Student: What is the target, and where does the nanobody sit on it?

Tutor: It is the anti-sigma F factor antagonist from Bacillota, a regulator of sporulation. The site covers a strand from Glu4 to Cys8, neighbouring strand residues Ile13 and Arg15, helix residues Glu34, Ala35, Glu104, Ile105, Leu108 and Arg109, and Asp38 in a loop.

Student: The target sequence is MEIEKLICDDCLIMRLRGELDHHQAEQVRAAADEALQDKGLQRLILNLGGLSFMDSAGIGVILGRYKQMQQRQGQMAICEIPRAVAKVLEISGIPRVIPFYKSEIEALRQTARGAAVKRRARQR

The starting nanobody is QVQLQESGGGLVQPGGSLRLSCAASGDISSALESGWYRQSPGKQRELVATILQSGIKFHVYSVKGRFTISRENAKNAWYLQMNSLKPEDTGVYYCHALEPGEGISWGQGTQVTVSS

The predicted pose of the binder on its target:
Amino acid sequence: MEIEKLICDDCLIMRLRGELDHHQAEQVRAAADEALQDKGLQRLILNLGGLSFMDSAGIGVILGRYKQMQQRQGQMAICEIPRAVAKVLEISGIPRVIPFYKSEIEALRQTARGAAVKRRARQR
Amino acid sequence: QVQLQESGGGLVQPGGSLRLSCAASGDISSALESGWYRQSPGKQRELVATILQSGIKFHVYSVKGRFTISRENAKNAWYLQMNSLKPEDTGVYYCHALEPGEGISWGQGTQVTVSS
């Protein structure tokens, strides 16, 4: 499993490459937890475009990150879903809570709109 | 394809600063992305920072708050301002550009060495 972490404004982008199974799920969790210690990061985008496989442990990692972002009142999105993992994501129930986008740029655009709305609500 | 040439590398102490420049041989205003990769001995080339045609900037997490990419279309150039340099930033830095229909162009690389 290779994990690339990028920063764009207040957004953490994690690009995952390889297989996301039980052994690799902890690596993804640890990498996310390390970066998200920075409370200034209010958006998380998972780019799954490099995944060749994912099982229920991978679903758990994704849902754990969603809960983490909800606790900080942030935004989360997933992008570039490869055919290899599309079915397991669809049946997982994740599409009901985390928006999916075709590209990183679209995910950045859409989560930035959500972050701006939340900022205005907080600045009453 | 445009030809790319890096400059600004060198030897610097930890905590120091360097500014890398990439000069393109032609108009790069149509480039979809322009950026910097680096390679340490025994490792794969990794992305450091990129700037899209739209002006959106990406930086690898390990350089957050220390490196800043910028682009000057009028000069066919882009830059990497590197502050608070660390020994782990040591490597060969390559600039790159992705152009519609032309693919990826790479520079020759410039050495950055951070050591006491």

Numbering runs sequentially along each chain, with no antibody scheme. What holds them together?

Tutor: All structures and effects here come from comparing computed models, and nothing is measured. Binder His59 and Tyr61 form backbone hydrogen bonds with target Ile7 and Lys5, and binder Lys64 makes a salt bridge with target Asp38. In CDR2, the binder's second variable loop, Leu52 and Phe58 add hydrophobic packing.

Student: The first design changes that loop: isoleucine 56 to phenylalanine, phenylalanine 58 to leucine and histidine 59 to valine. Ile56 grazes target Cys8, while Phe58 rests on target Cys8, Ile13, Ile105 and Leu108. What happens?

Tutor: Computed binding goes up sharply, making this the best design so far. Phe56 reaches target Cys8, Leu108 and Arg109, Leu58 keeps Cys8 and Ile13, and Val59 retains the backbone bond. The new ring plausibly covers the helix well, though no mutation can take sole credit.

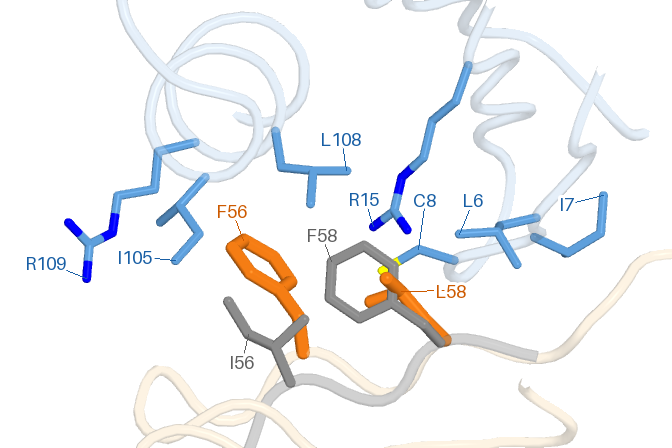
Phenylalanine 58 to leucine and isoleucine 56 to phenylalanine near target Cys8, Leu108 and Arg109, with old side chains gray, new ones orange and target residues blue. These views use one predicted model apiece and draw its polar contacts as dashes; the description keeps to bonds found in a majority of the models.

Student: From there, what about lysine 57 to phenylalanine, leucine 58 to aspartate and valine 59 to tryptophan? Lys57 only brushes target Ile7 and Cys8; the others make the contacts just described.

Tutor: The set is predicted to impair binding severely, and no reliable pose emerges. Putting a charge against hydrophobic target residues is one possible cause.

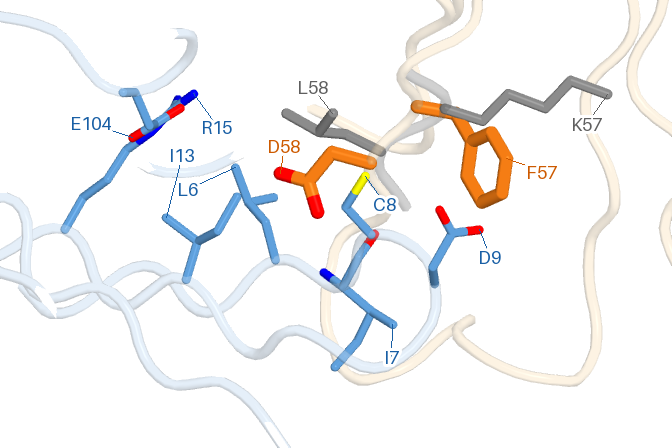
Leucine 58 to aspartate and lysine 57 to phenylalanine, overlaid on the earlier pose near target Cys8 and Ile13.

Student: Next come serine 54 to alanine, lysine 57 to tyrosine and leucine 58 to methionine. Ser54 skims target Arg109.

Tutor: Computed binding falls steeply. Ala54 meets target Ile105, Met58 adds target Leu6, and Tyr57 stays marginal, while binder Val60 loses Leu6. These contacts do not explain so large a drop.

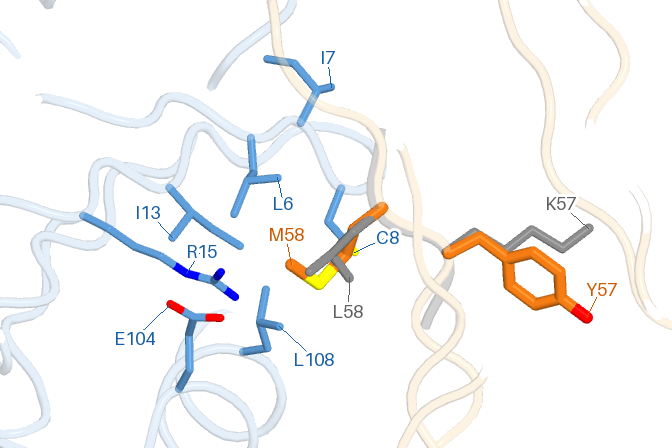
Leucine 58 to methionine and lysine 57 to tyrosine near target Leu6, Cys8 and Ile13.

Student: And leucine 52 to asparagine, phenylalanine 56 to leucine and lysine 57 to alanine? Leu52 lies against target Ile105, and Phe56 spans Cys8 and the helix.

Tutor: Computed binding goes down. Asn52 hardly reaches target Ile105 and Leu56 keeps only Cys8, so reduced cover of the helix is a likely reason.

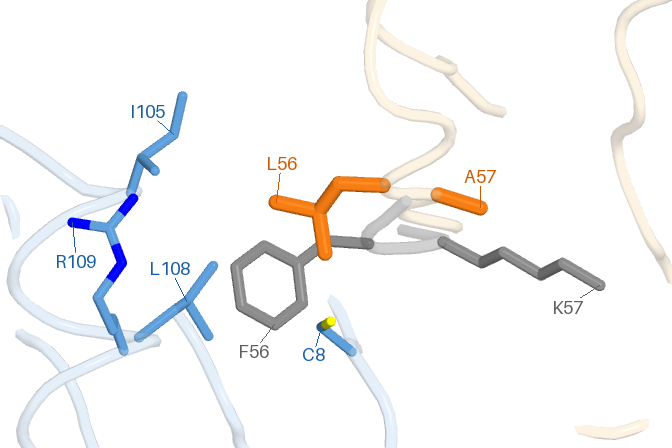
Phenylalanine 56 to leucine and lysine 57 to alanine near target Cys8 and Leu108.

Student: Suppose we take lysine 57 to tyrosine and leucine 58 to phenylalanine, where the leucine touches target Cys8 and Ile13?

Tutor: That is predicted to impair binding greatly, with no trustworthy placement. Phe58 fits in the starting design, so it may now compete with Phe56, or Tyr57 may be responsible.

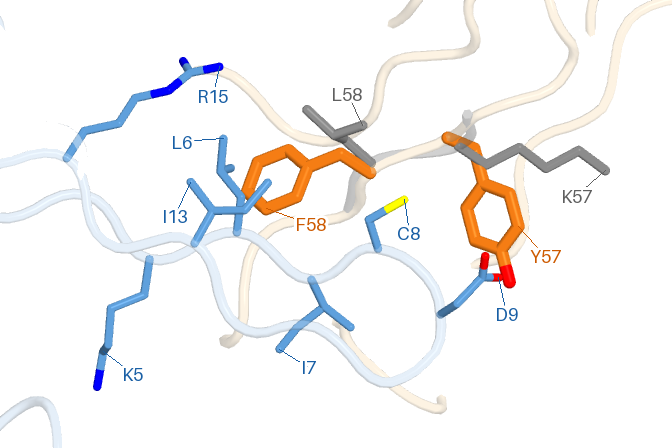
Leucine 58 to phenylalanine and lysine 57 to tyrosine, overlaid on the earlier pose near target Ile7, Cys8 and Ile13.

Student: What of leucine 52 to proline and phenylalanine 56 to tryptophan, both at positions touching the target helix?

Tutor: Computed binding drops a long way. Pro52 still meets target Ile105, and Trp56 keeps Cys8 and Leu108 but loses Arg109. Proline restricts the backbone and might distort the loop.

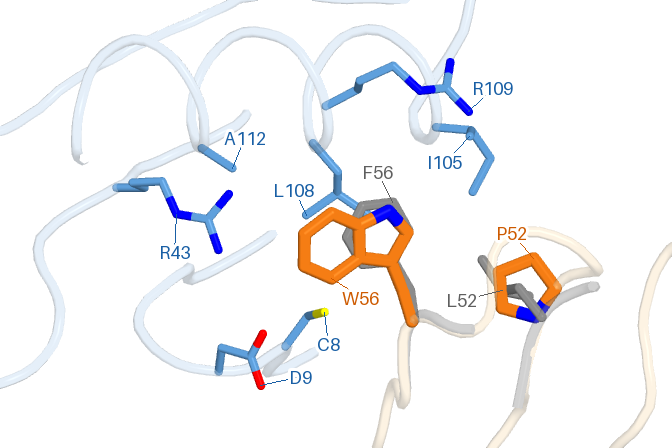
Phenylalanine 56 to tryptophan and leucine 52 to proline near target Cys8, Ile105 and Leu108.

Student: How about phenylalanine 56 to tyrosine and leucine 58 to threonine? The old residues share target Cys8.

Tutor: The pair is predicted to impair binding. Tyr56 trades target Arg109 for Ile105, Thr58 loses target Ile13, and binder Val60 leaves target Leu6. Small, polar threonine may cover the strands less well.

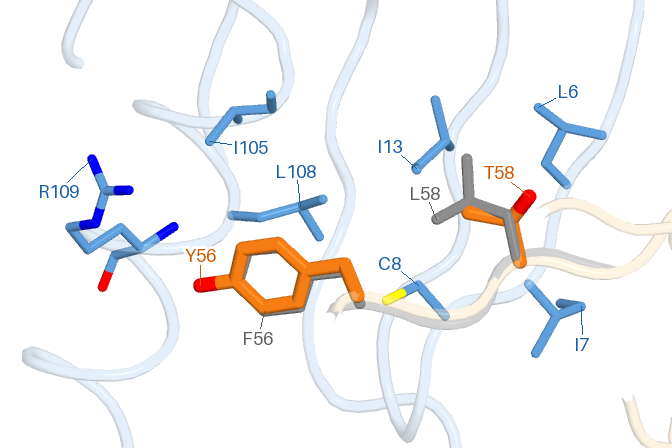
Phenylalanine 56 to tyrosine and leucine 58 to threonine near target Cys8, Ile13 and Ile105.

Student: Now consider leucine 52 to tyrosine, beside target Ile105, and valine 59 to histidine, bonded to target Ile7.

Tutor: Computed binding goes up, and this becomes the best design so far. Both contacts persist, while binder Leu58 moves from target Cys8 and Ile13 to Leu6. Binder Phe56 also touches target Ile105 in this design. The loop may settle better, but the two mutations cannot be separated.

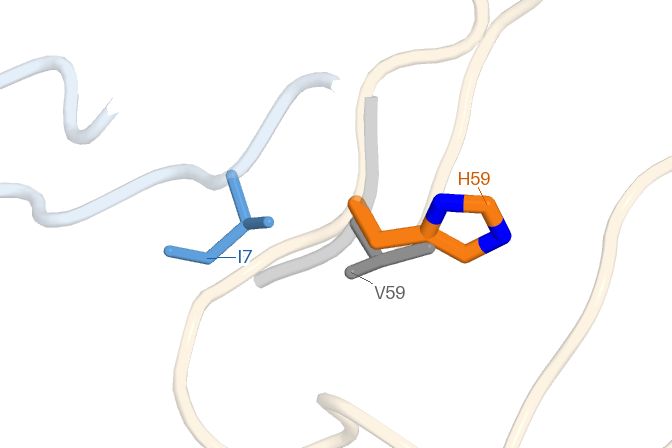
Valine 59 to histidine beside target Ile7.

Student: On that design, what do phenylalanine 56 to methionine and leucine 58 to isoleucine do to those contacts?

Tutor: They are predicted to impair binding heavily. Met56 loses target Ile105 and Arg109, while Ile58 keeps Leu6 and adds Cys8. Both remain hydrophobic, so shape probably matters.

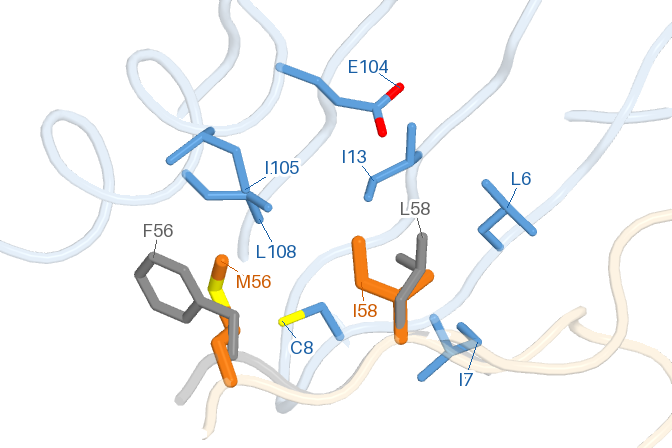
Leucine 58 to isoleucine and phenylalanine 56 to methionine near target Leu6, Cys8 and Leu108.

Student: Then serine 30 to asparagine, tyrosine 52 to leucine and lysine 57 to alanine? Ser30, in CDR1, has no lasting target contact, Tyr52 touches Ile105, and Lys57 remains peripheral.

Tutor: Computed binding goes far down. Leu52 still meets target Ile105, but the pose shifts and binder Leu58 loses target Leu6. Tyrosine may help set the loop's position, though any of the three could contribute.

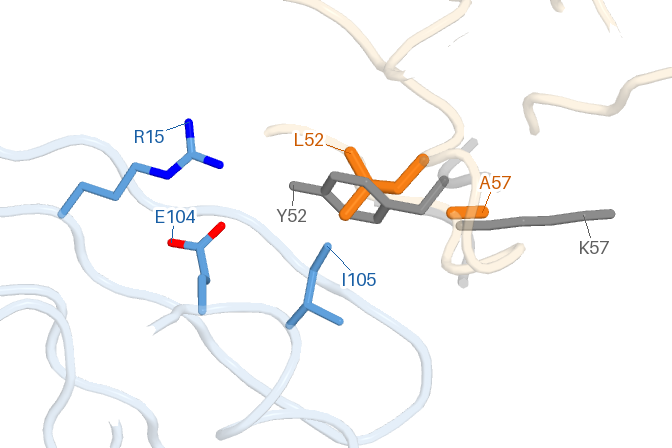
Tyrosine 52 to leucine and lysine 57 to alanine, with target Arg15, Glu104 and Ile105.

Student: What about leucine 32 to aspartate alone? This CDR1 residue has no stable contact either.

Tutor: It is predicted to improve binding and joins the best design so far. Asp32 also stays clear of the target, so contacts offer no explanation. An indirect effect on the binder's loops is possible.

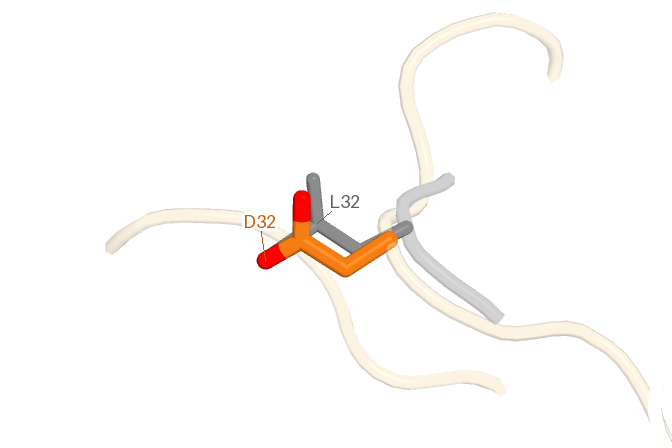
Leucine 32 to aspartate, with no target residue near enough to draw.

Student: With Asp32 in place, take phenylalanine 56 to isoleucine, lysine 57 to tryptophan and leucine 58 to arginine. Phe56 still covers the helix, and Leu58 target Leu6.

Tutor: Computed binding falls sharply. Ile56 and Trp57 only graze the target. Arg58 touches target Cys8 and forms a salt bridge with Glu104, but sits near the positive Arg15, which may offset that attraction. Binder His59 also replaces Lys64 against target Ile7.

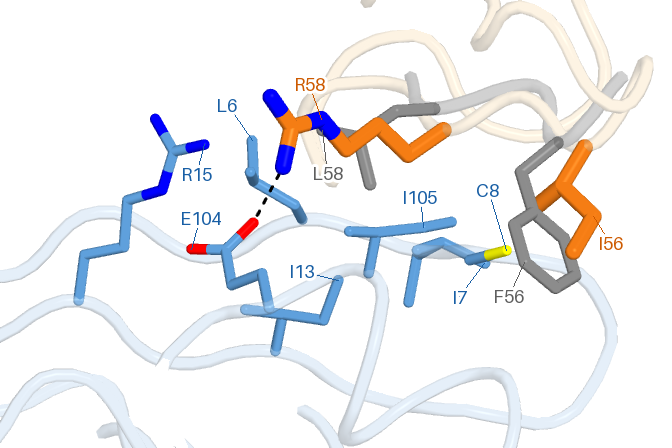
Leucine 58 to arginine and phenylalanine 56 to isoleucine near target Cys8, Arg15 and Glu104.

Student: And glutamine 53 to asparagine, phenylalanine 56 to isoleucine and lysine 57 to arginine? Gln53 makes no regular contact.

Tutor: Computed binding is about unchanged, so the best design so far stands. Ile56 holds just target Ile105, Arg57 stays marginal, and binder Leu58 swaps target Leu6 for Cys8. A ring at 56 is apparently dispensable in this combination.

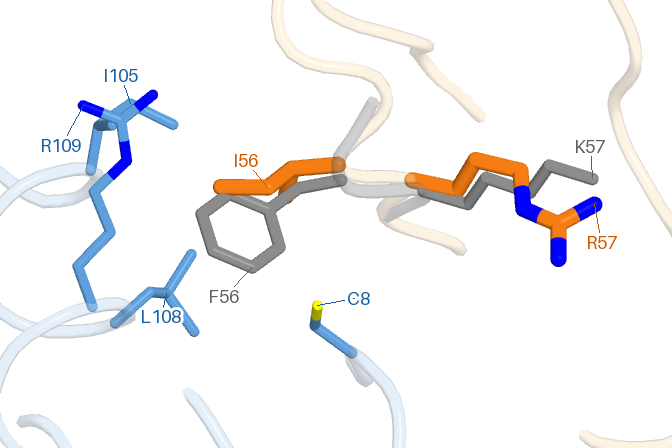
Phenylalanine 56 to isoleucine and lysine 57 to arginine near target Cys8 and Ile105.

Student: What does tyrosine 52 to tryptophan do by itself, next to target Ile105?

Tutor: It is predicted to impair binding badly. Trp52 adds target Leu108, but the pose moves and binder Leu58 loses target Leu6. The larger ring probably gains its contact at the expense of the overall fit.

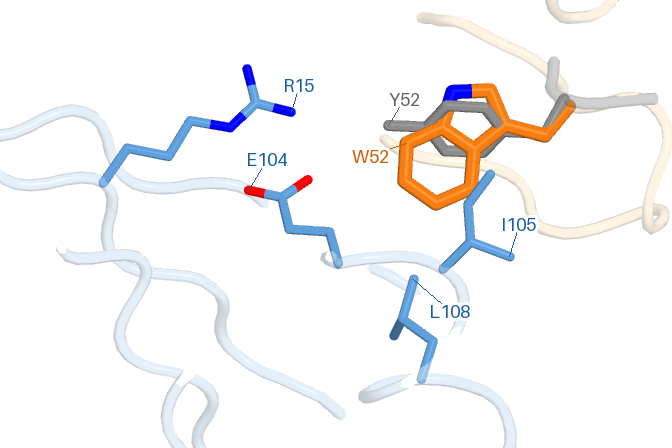
Tyrosine 52 to tryptophan near target Ile105 and Leu108.

Student: How do tyrosine 52 to asparagine, leucine 58 to glycine and histidine 59 to asparagine fare? The old residues engage target Ile105, Leu6 and Ile7, respectively.

Tutor: Computed binding plunges, and the binder finds no dependable position. Removing two packing side chains and loosening the backbone with glycine could account for it.

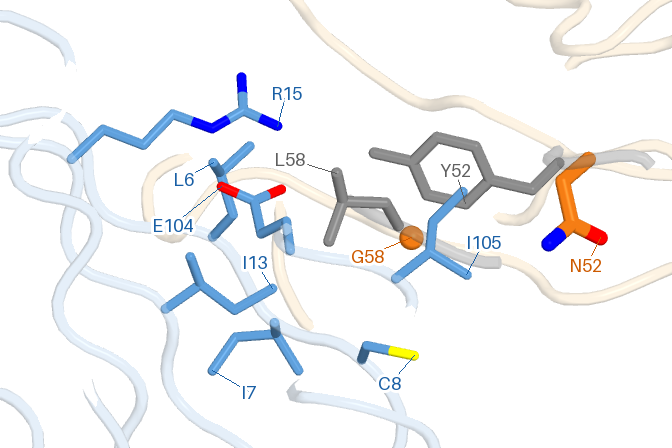
Leucine 58 to glycine and tyrosine 52 to asparagine, overlaid on the earlier pose near target Leu6 and Ile105.

Student: What about tyrosine 52 to leucine, phenylalanine 56 to arginine and leucine 58 to isoleucine, all at packing positions?

Tutor: They are predicted to impair binding strongly. Leu52 only skims target Leu108, and Arg56 leaves its patch and lies near target Arg43. Ile58 touches target Leu6 and Cys8, while binder Lys64 loses Ile7. Lost helix packing and charge repulsion are plausible causes.

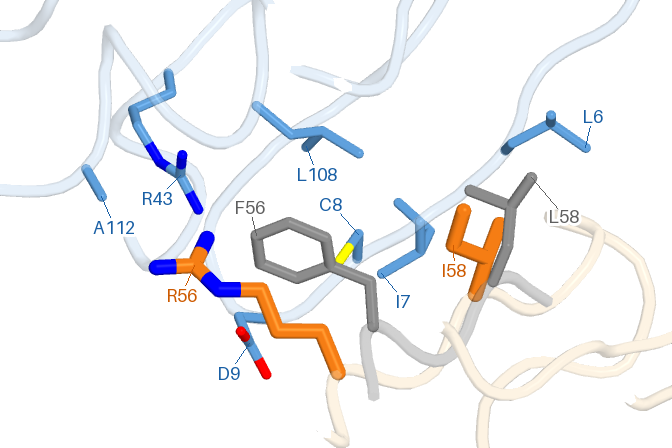
Phenylalanine 56 to arginine and leucine 58 to isoleucine near target Leu6, Cys8 and Arg43.

Student: And tyrosine 52 to tryptophan, phenylalanine 56 to glutamine and histidine 59 to tryptophan? That covers both helix contacts and the bond to target Ile7.

Tutor: Computed binding goes down. Trp52 touches target Ile105 and Leu108, Gln56 keeps Cys8 and hydrogen-bonds to Asp9, and Trp59 both bonds to and leans on Ile7. The drop is smaller than with Trp52 alone, so the other mutations may partly compensate.

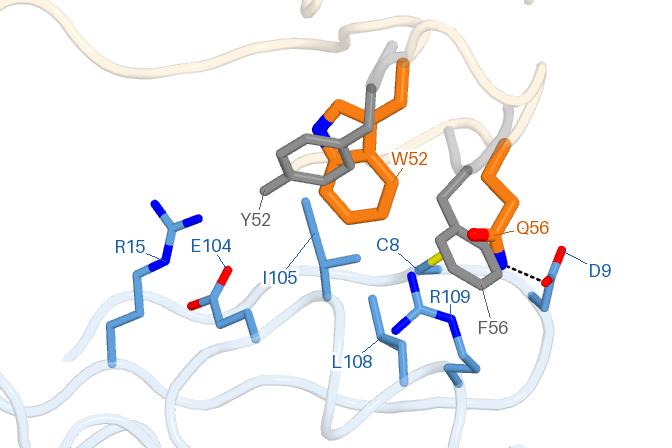
Phenylalanine 56 to glutamine and tyrosine 52 to tryptophan near target Asp9, Ile105 and Leu108.

Student: What about just phenylalanine 56 to tryptophan, against target Cys8, Ile105, Leu108 and Arg109?

Tutor: Computed binding holds roughly level, and Phe56 stays. Trp56 keeps all those contacts but Ile105. This position seems to have room, which points toward proline in the earlier pairing.

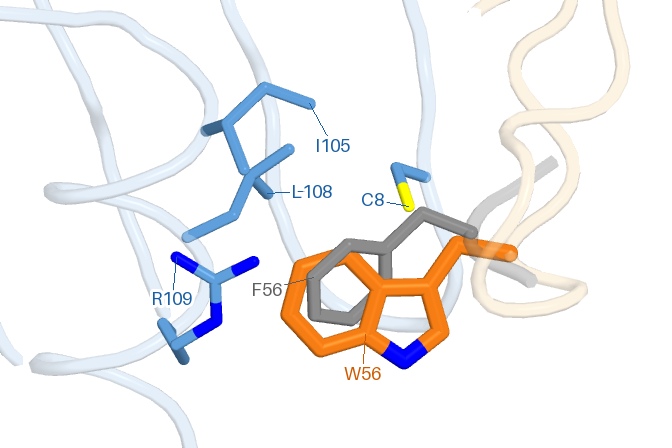
Phenylalanine 56 to tryptophan near target Cys8, Leu108 and Arg109.

Student: And tyrosine 52 to isoleucine, lysine 57 to isoleucine and leucine 58 to methionine, with Tyr52 on target Ile105 and Leu58 on Leu6?

Tutor: These are predicted to impair binding. Both isoleucines make only glancing contact, Met58 touches target Leu6 and Ile13, and binder His59 displaces Lys64 at target Ile7. Looser packing on the helix may be the cost.

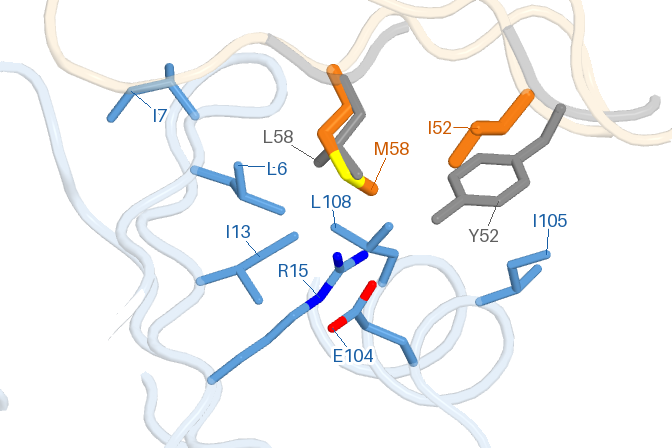
Leucine 58 to methionine and tyrosine 52 to isoleucine near target Leu6, Ile13 and Ile105.

Student: Which design is best overall?

Tutor: The one carrying Asp32, Tyr52, Phe56 and Leu58, with histidine restored at 59. Its interface is confidently modelled, and computed binding is far above the start.

Its sequence is QVQLQESGGGLVQPGGSLRLSCAASGDISSADESGWYRQSPGKQRELVATIYQSGFKLHVYSVKGRFTISRENAKNAWYLQMNSLKPEDTGVYYCHALEPGEGISWGQGTQVTVSS

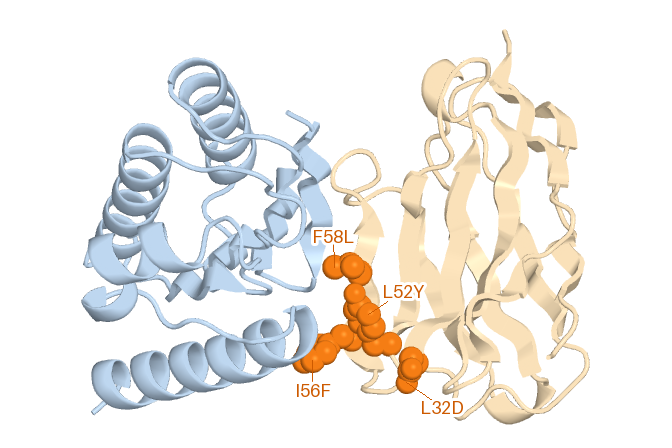
The final complex, with the target pale blue, the binder pale orange and side chains that differ from the start as orange spheres.

Student: So what does this target want from a binder?

Tutor: The predictions favor backbone pairing from binder positions 59 and 61 to target Ile7 and Lys5, which tolerates several side chains at 59. Binder Leu47 on target Leu6, Tyr61 on Lys5, Ile7 and Ala35, and the Lys64 salt bridge to Asp38 support it, though these residues are never varied.

In CDR2, they favor tyrosine at 52 against target Ile105, phenylalanine or tryptophan at 56 across Cys8 and the helix, and leucine at 58 on the strand. Aspartate at 32 helps without a direct contact. They argue against tryptophan at 52 and, less surely because those mutations come in groups, against proline at 52, aromatic rings at 57, arginine at 56, and charged or very small residues at 58.